Side-chain edits to a minibinder for a probable cI repressor

The target is the probable cI repressor of Avibacterium paragallinarum.

Target sequence: MSNKAERGLPSIDFLADIIQCEALKLVGGELLPIPSQLFNRAFLPSLKSVDDYQQVFCLFDRNQTFFLVPPLGNLIDGCYLIKIGGVYAIRHLTLLPDDKVMIDFEQFFTSCRRDEIEIIGKAILKMEKM

Starting binder sequence: VNRRRRRARRKRFRMTFDVAQFLPPGRRRRFVRRFARQVLRAFRRRFGADIFVNSNGVFVIEFYEDEEEQ

Predicted structure:
């Protein structure tokens, strides 16, 4: 009933599965907010624990689209949106002993202390155009 | 050898799922399979999907399109 009053979208079963995600674009180490994006629910994880505890947002980086959640609990190996040295990057992190992480920069690996990076979100889904 | 149908599967896009924090191993496969079906249902063209686990234990779906013969 309340959704039938929403402007701009017809009331049909297909559109009832559309969700809106906050969106960012990564360009040259900077995050640019862009208009919220509409996705069919079929393209997003429908994990209750994710939906209940955090906001899902998307990140566009060249030919890749990532769906991210705020980081949960302890850090684990995975792909993350991070800030390091004043720039933003989406990179795979691997845990190391002594509160350090290894960062995969594609052409090389580097390690740093966990407190030298800001972790903004964990990518739970990555889509790549082939 | 009969080679009437030399069809190369053209990979269109790849999805990688890192959901270990949310789903135990058996449920990850079921989740990914359901996800693939939903995506394929949304497409009008004939697409297929291959689902596998890479060496890091992460599920991957590769969507492909069979090229129509002219």
């Amino acid at each position: 009933m309340s959704n039938k009053a929403e402007r701009g979208l017809p009331s049909i079963d297909f559109l009832a599965d559309i969700i809106q995600c906050e969106a960012l674009k990564l360009v040259g180490g900077e995050l640019l907010p862009i208009p919220s994006q509409l996705f069919n629910r079929a393209f997003l994880p429908s994990l209750k624990s994710v939906d209940d505890y955090q906001q899902v947002f998307c990140l566009f980086d060249r030919n890749q689209t990532f769906f991210l959640v705020p980081p949960l609990g302890n850090l684990i190996d995975g792909c993350y949106l991070i800030k390091i040295g004043g720039v933003y990057a989406i990179r795979h992190l691997t845990l190391l002993p002594d509160d350090k992480v290894m960062i995969d920069f594609e052409q090389f690996f580097t390690s740093c202390r966990r407190d030298e990076i800001e972790i903004i979100g964990k990518a739970i889904l990555k889509m790549e155009k082939m | 050898v009969n080679r009437r149908r030399r069809r190369a599967r053209r990979k269109r896009f790849r999805m990688t799922f890192d959901v270990a924090q949310f789903l135990p191993p058996g449920r990850r496969r079921r989740f990914v399979r359901r996800f693939a079906r939903q995506v394929l249902r949304a497409f009008r063209r004939r697409f297929g999907a291959d689902i596998f686990v890479n060496s890091n234990g992460v599920f991957v779906i590769e969507f492909y399109e069979d090229e129509e013969e002219q």

All structures and changes in binding described here are computed predictions, and none has been checked by measurement.

Step 1 applies Phe13→Trp, Phe17→Tyr and Asp18→Pro to the starting binder, the first incumbent. Phe13 grazes target Glu128, Lys129 and Met130, and Phe17 rests on target Leu125. Asp18 forms a salt bridge with target Lys122 and a backbone hydrogen bond with Ile124. Predicted affinity falls sharply, and no reliable complex emerges. Proline lacks both a charge and an amide hydrogen, so it may disrupt both links.

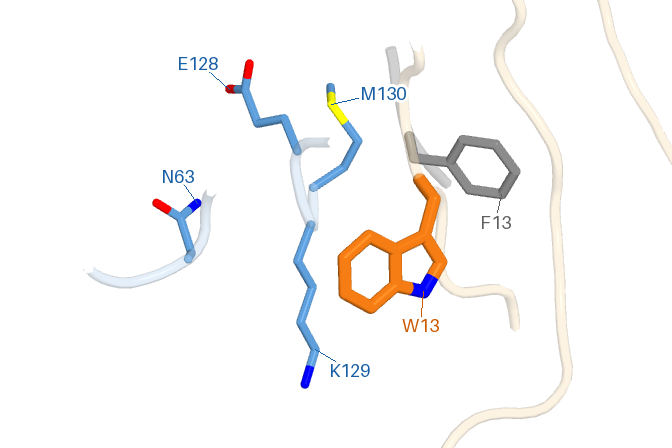
Phe13→Trp near target Glu128, Lys129 and Met130, with the old side chain gray, the new one orange and target residues blue. The close-ups each come from a single predicted structure, whose polar contacts are dashed; the description keeps to bonds found in a majority of the models.

Step 2 combines Phe17→Gln, Leu23→Phe and Phe35→Asn. Binder Phe17 covers target Leu125, Leu23 has no lasting contact, and helix residue Phe35 lies against target Ala42, Phe43 and Leu44. The result is a steep fall in predicted affinity, with the binder's placement uncertain. Polar amides probably suit these nonpolar surfaces poorly.

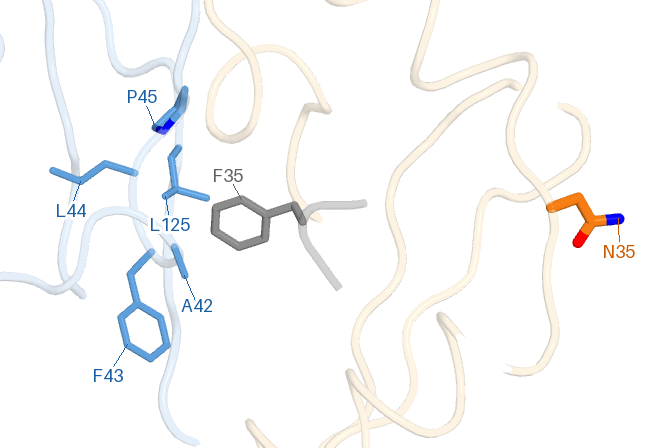
Phe35→Asn overlaid on the incumbent's pose, beside target Ala42, Phe43 and Leu44.

Step 3 tries Phe22→Asn, Phe31→Tyr and Phe35→Tyr. From a binder loop, Phe22 reaches target Leu47, Ser49, Val50, Leu72 and Ile124. In the helix, Phe31 meets target Pro45 and Leu47, and Phe35 meets target residues 42 to 44. Predicted affinity falls heavily, leaving no trustworthy pose. Each edit brings a polar group to a largely hydrophobic contact, a plausible shared cost.

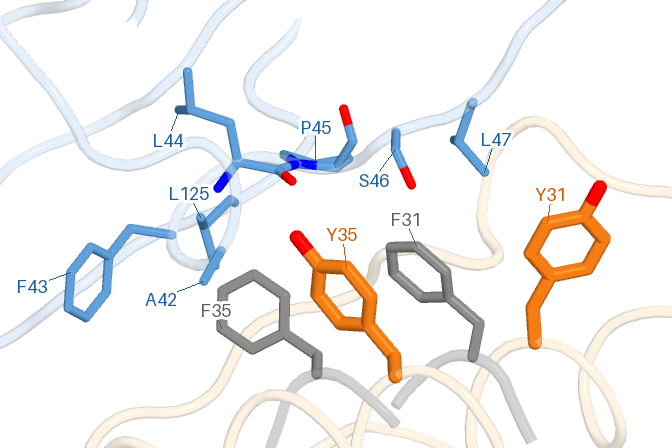
Phe31→Tyr and Phe35→Tyr overlaid on the incumbent's pose, along target Ala42 to Leu47.

Step 4 pairs Asp18→Gln with Gln21→Arg. Binder Asp18 bridges to target Lys122, while Gln21 leans on that lysine and on target Ile76. A large fall in predicted affinity follows, and docking becomes indefinite. Removing a negative charge and adding a positive one beside Lys122 may turn attraction into repulsion.

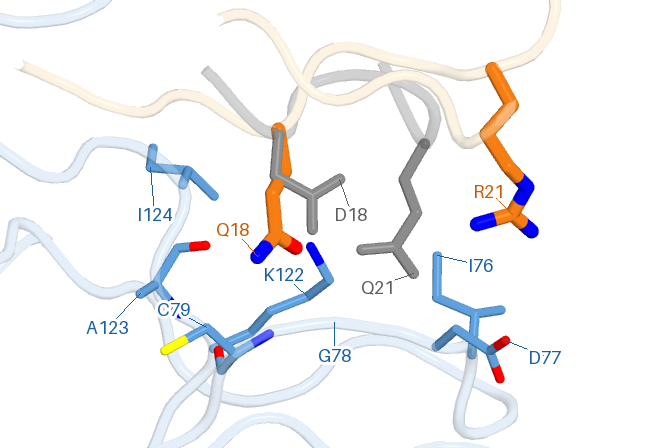
Asp18→Gln and Gln21→Arg overlaid on the incumbent's pose, near target Ile76 and Lys122.

Step 5 makes Phe31→Leu and Ala42→Tyr. Binder Phe31 sits on target Pro45 and Leu47, and binder Ala42 just brushes target Phe43. Predicted affinity falls far below the incumbent's, with no dependable pose. Leucine may miss the ring's flat stacking against proline, or tyrosine may crowd target Phe43.

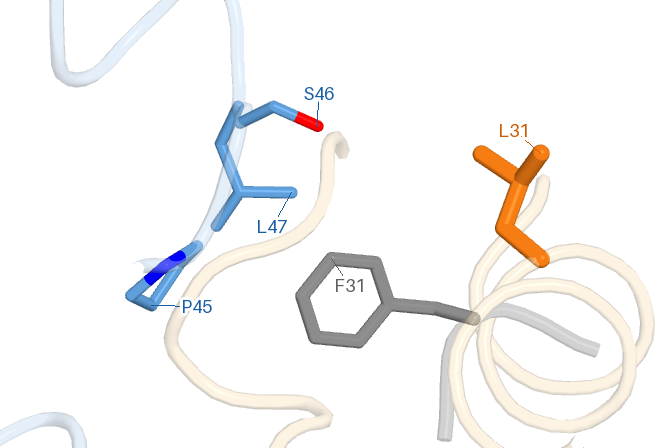
Phe31→Leu overlaid on the incumbent's pose, by target Pro45, Ser46 and Leu47.

Step 6 introduces Lys11→Glu, Phe13→Trp and Asp18→Met. Along the binder strand, Lys11 contacts target Met130, Phe13 skims target residues 128 to 130, and Asp18 pairs with target Lys122 and Ile124. The complex is left unresolved as predicted affinity falls sharply. Methionine cannot form the salt bridge, although the recurring tryptophan is also a suspect.

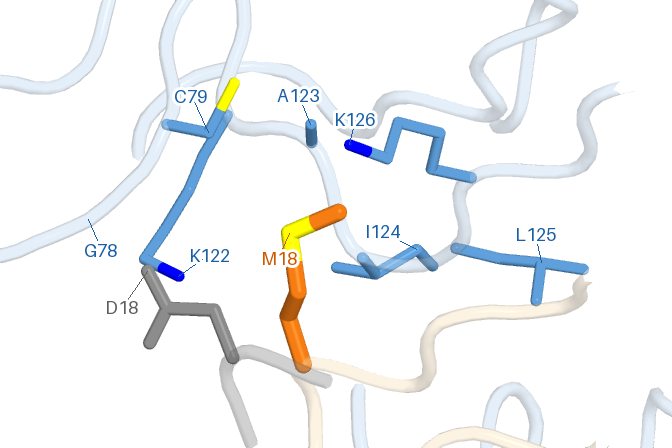
Asp18→Met near target Lys122, Ala123 and Ile124.

Step 7 brings together Met15→Trp, Gln21→Leu and Val39→Phe. Binder Met15 lies on target Leu125 and Met127, Gln21 on target Ile76 and Lys122, and Val39 on target Phe43. Predicted affinity falls a long way, and no clear binding mode remains. The two bulky rings may overfill spaces that fit slimmer side chains.

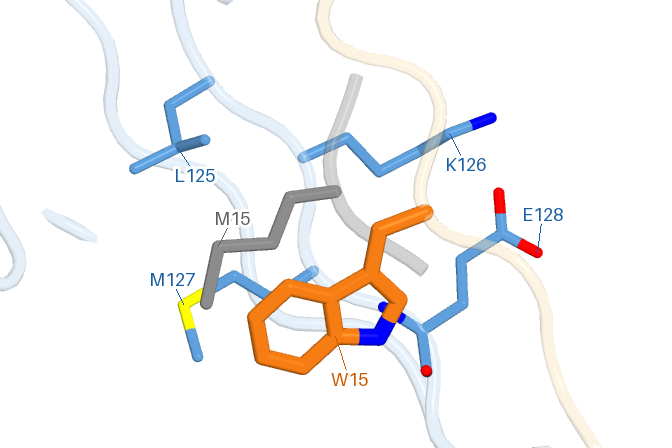
Met15→Trp overlaid on the incumbent's pose, beside target Leu125 to Glu128.

Step 8 consists of Lys11→Pro, Arg14→Tyr and Phe22→Met. Binder Lys11 and Arg14 both touch target Met130, and Arg14 holds target Glu128 through a salt bridge and a backbone hydrogen bond. Phe22 occupies the patch around target Leu47, Leu72 and Ile124. The fall in predicted affinity is large and the pose doubtful. Losing the charge pair or the rigid ring could each contribute.

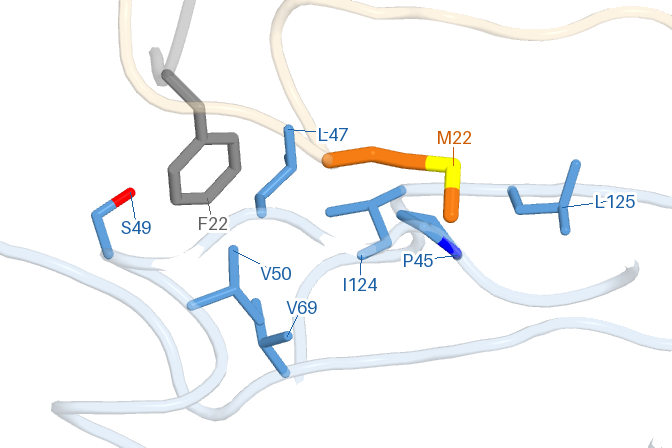
Phe22→Met overlaid on the incumbent's pose, among target Leu47, Ser49, Val50 and Ile124.

Step 9 tests Asp18→Ile and Leu23→Trp. Binder Asp18 engages target Lys122 and Ile124, whereas Leu23 has no regular partner. Predicted affinity falls steeply, without a credible complex. Isoleucine generally suits strands but offers Lys122 no countercharge, and tryptophan might distort the loop carrying binder Phe22.

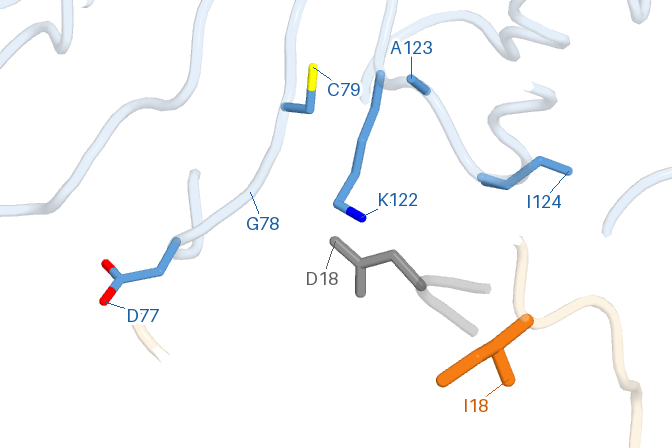
Asp18→Ile overlaid on the incumbent's pose, near target Lys122 and Ile124.

Step 10 edits the binder helix with Phe35→Gln, Gln38→Glu and Ala42→Gly. Phe35 covers target residues 42 to 44, Gln38 rests on target Ala42, and binder Ala42 lightly touches target Phe43. Predicted affinity falls greatly, and the binder finds no settled position. Glutamine probably gives up hydrophobic packing, while glycine may loosen the helix.

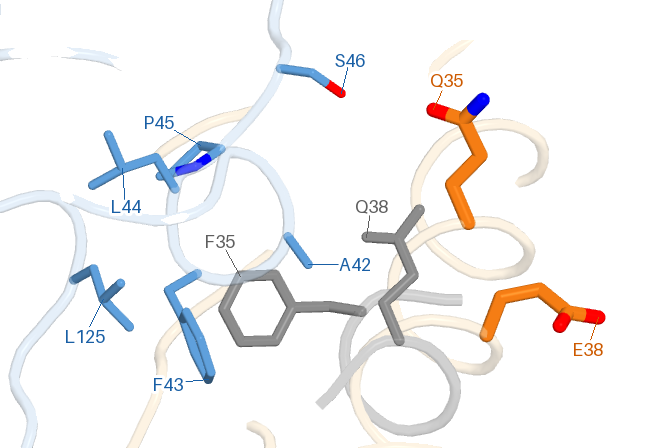
Phe35→Gln and Gln38→Glu overlaid on the incumbent's pose, by target Ala42, Phe43 and Leu44.

Step 11 applies Met15→Leu, Phe35→Met and Asn56→Arg. Binder Met15 contacts target Leu125 and Met127, Phe35 contacts target residues 42 to 44, and loop residue Asn56 makes no steady contact. Predicted affinity rises, and this variant becomes the incumbent. Binder Arg56 now lies against target His92 and forms a salt bridge with Asp104. Leu15 keeps target Met127, Met35 keeps target Ala42 and Phe43, and binder Phe31 also reaches target Phe43. The new charge pair is an appealing explanation, but the edits are not separated. Unlike the replacements tried earlier at position 35, methionine adds no strongly polar group.

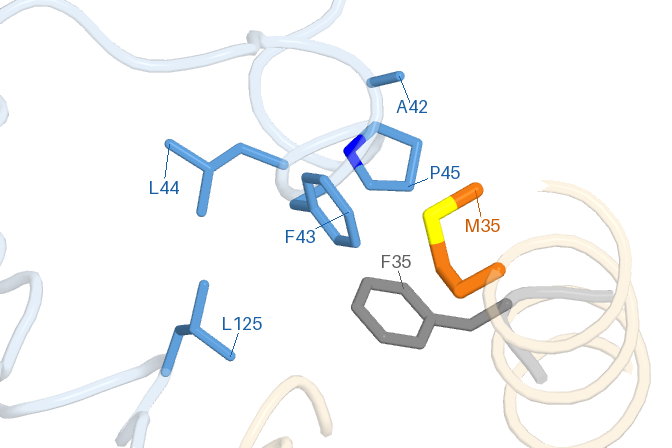
Phe35→Met beside target Ala42, Phe43, Leu44 and Pro45.

Step 12 adds Phe13→Leu, Phe17→Leu and Gln38→Arg to the new incumbent. Binder Phe13 grazes target residues 128 to 130, Phe17 sits on target Leu125, and Gln38 now only brushes target Ala42. The variant takes over as incumbent with a rise in predicted affinity. Leu13 lightly touches target residues 127 to 130, Leu17 retains Leu125, and Arg38 settles against target Ala42. Meanwhile, binder Phe31 loses target Phe43 and Met35 loses target Ala42. Compact nonpolar side chains may fit the strand better, though these mixed contact changes do not clearly explain the gain.

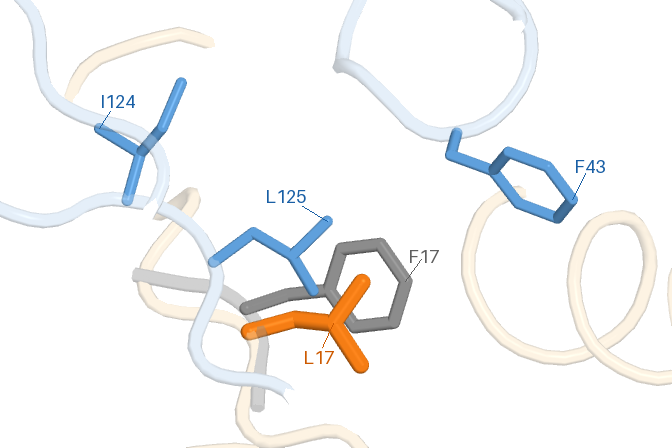
Phe17→Leu near target Phe43, Ile124 and Leu125.

Step 13 tries Arg14→Ile and Arg41→Leu. Binder Arg14 bonds to target Glu128 and lies along Met130, while binder Arg41 has no consistent target contact. Predicted affinity falls sharply, and no reliable pose is found. Since only Arg14 has steady contacts, its lost salt bridge is the likelier cause.

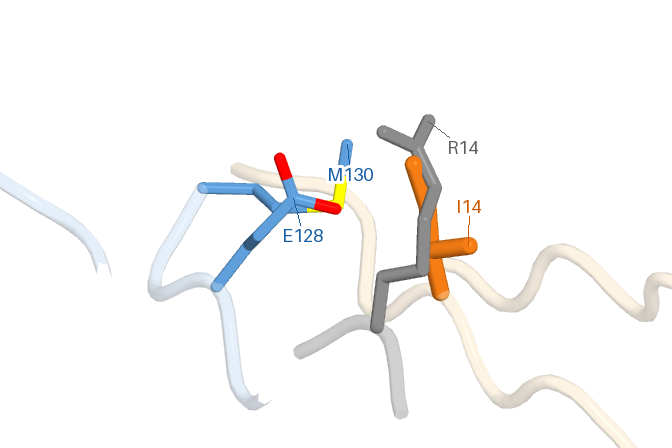
Arg14→Ile overlaid on the incumbent's pose, beside target Glu128 and Met130.

Step 14 makes Arg14→His and Arg38→His, replacing the binder arginines that meet target Glu128 and Met130, and target Ala42, respectively. There is a large fall in predicted affinity, with docking uncertain. Histidine is shorter and mostly neutral, so it probably supplies neither the reach nor the charge of arginine.

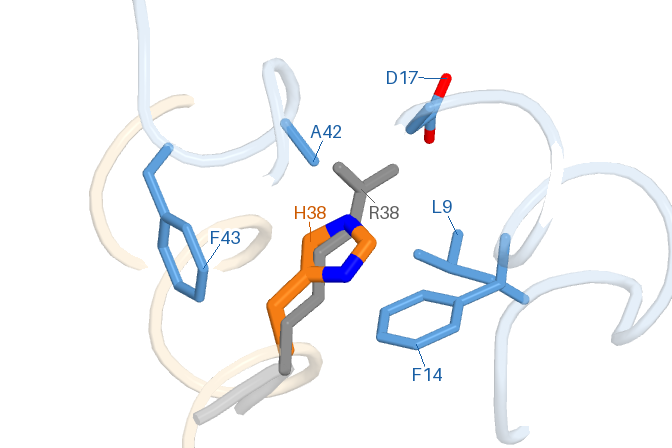
Arg38→His overlaid on the incumbent's pose, near target Asp17, Ala42 and Phe43.

Step 15 couples Leu13→Tyr with Phe22→Val. Binder Leu13 skims target residues 127 to 130, and Phe22 nestles among target Leu47, Leu72 and Ile124. Predicted affinity falls heavily, and the modelled complex cannot be trusted. Valine may be too short to fill that patch, and tyrosine returns a large ring to position 13.

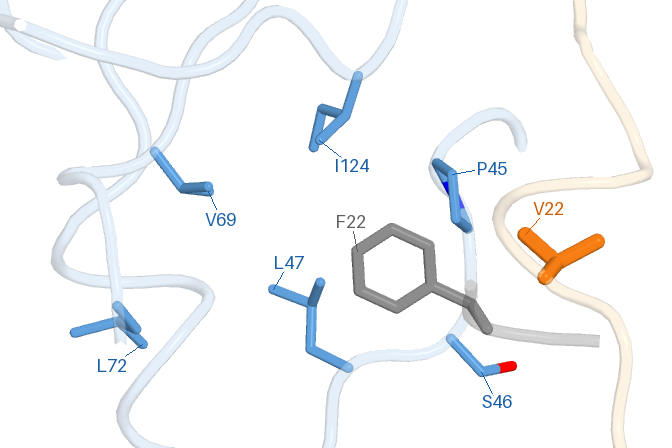
Phe22→Val among target Leu47, Val69, Leu72 and Ile124.

Step 16 combines Asp18→Ser, Phe22→Gly and Arg56→Ser. Binder Asp18 bridges to target Lys122, Phe22 fills the patch by target Leu47, and Arg56 hydrogen-bonds to target His92 and bridges to Asp104. No definite pose survives, and predicted affinity falls steeply. Removing two charge pairs and a hydrophobic anchor together probably leaves too little to hold the binder.

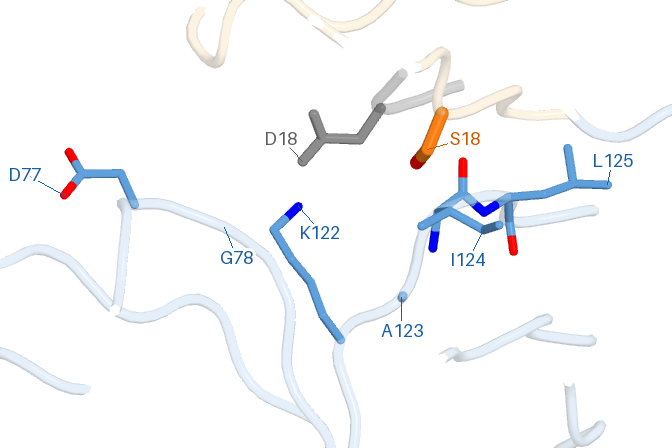
Asp18→Ser overlaid on the incumbent's pose, near target Lys122 and Ile124.

Step 17 introduces Leu23→Val and Phe43→Met, at a loop and a helix position of the binder that both lack steady target contacts. Predicted affinity rises, and both edits pass into the incumbent. Val23 now grazes target Leu47, and binder Met43 grazes target Phe43. Such faint contacts hardly account for the gain. Smaller side chains may instead let neighbors settle, since binder Arg38 now hydrogen-bonds to the backbone of target Ala42 and Leu44, Leu13 meets target Phe43, and Leu17 and Met35 reach target Pro45.

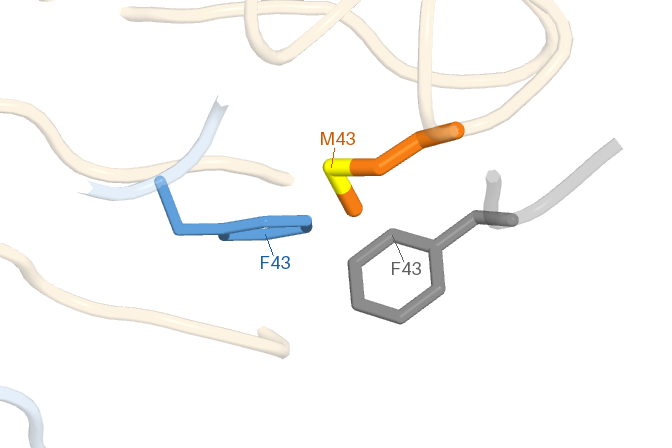
Binder Phe43→Met beside target Phe43.

Step 18 applies Arg14→Asn, Phe22→Ile and Arg38→Leu. Binder Arg14 pairs with target Glu128, Phe22 contacts target Leu47, Leu72 and Ile124, and Arg38 bonds to the target backbone at Ala42 and Leu44. Predicted affinity falls far, with no convincing pose. Asparagine cannot keep the salt bridge, leucine's side chain cannot donate hydrogen bonds, and isoleucine may underfill the patch.

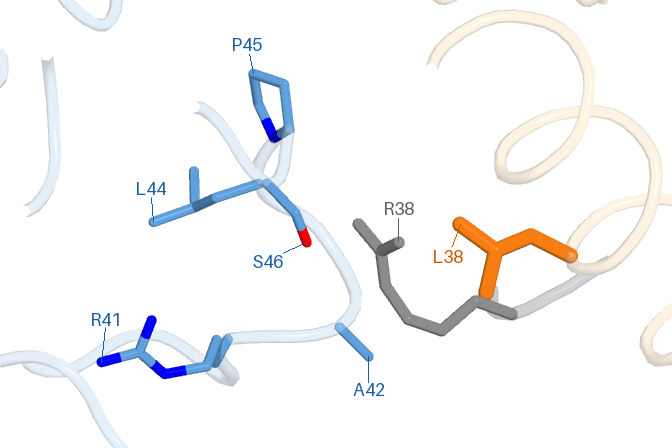
Arg38→Leu overlaid on the incumbent's pose, near target Arg41, Ala42 and Leu44.

The best design overall is the incumbent from step 17, whose predicted affinity is far above that of the start and whose interface is modelled with confidence. It carries Phe13→Leu, Met15→Leu, Phe17→Leu, Leu23→Val, Phe35→Met, Gln38→Arg, Phe43→Met and Asn56→Arg.

Final binder sequence: VNRRRRRARRKRLRLTLDVAQFVPPGRRRRFVRRMARRVLRAMRRRFGADIFVNSRGVFVIEFYEDEEEQ

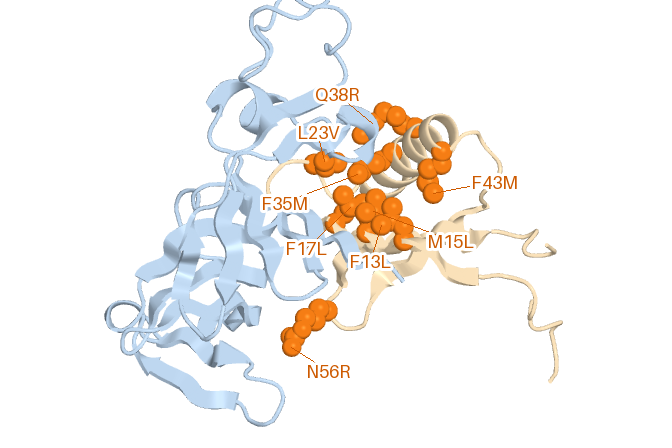
The whole final complex, with the target pale blue, the binder pale orange and side chains that differ from the start as orange spheres.

Every step changes several residues, so preferences at single positions remain inferences. The predictions favor a binder strand whose residues 12, 14, 16 and 18 make backbone hydrogen bonds to target Met130, Glu128, Lys126 and Ile124. They also favor complementary charges, with binder Arg14 facing target Glu128, Asp18 facing Lys122, and Arg56 facing Asp104 and His92. Binder Gln21 is best left against target Ile76 and Lys122, and arginine at 38 can reach the target backbone at Ala42 and Leu44.

For the nonpolar surface, the predictions favor leucines at binder positions 13, 15 and 17 over target Phe43, Pro45, Leu125 and Met127, and phenylalanine at 22 among target Leu47, Leu72 and Ile124. In the helix, they favor Phe31, Met35 and Val39 along target residues 43 to 47, with valine at loop position 23 and methionine at binder position 43 on the margins. They argue against removing the salt bridges, replacing Phe22 or Phe31, putting polar groups at 17 or 35, and adding larger rings at 13, 15, 23 or 39.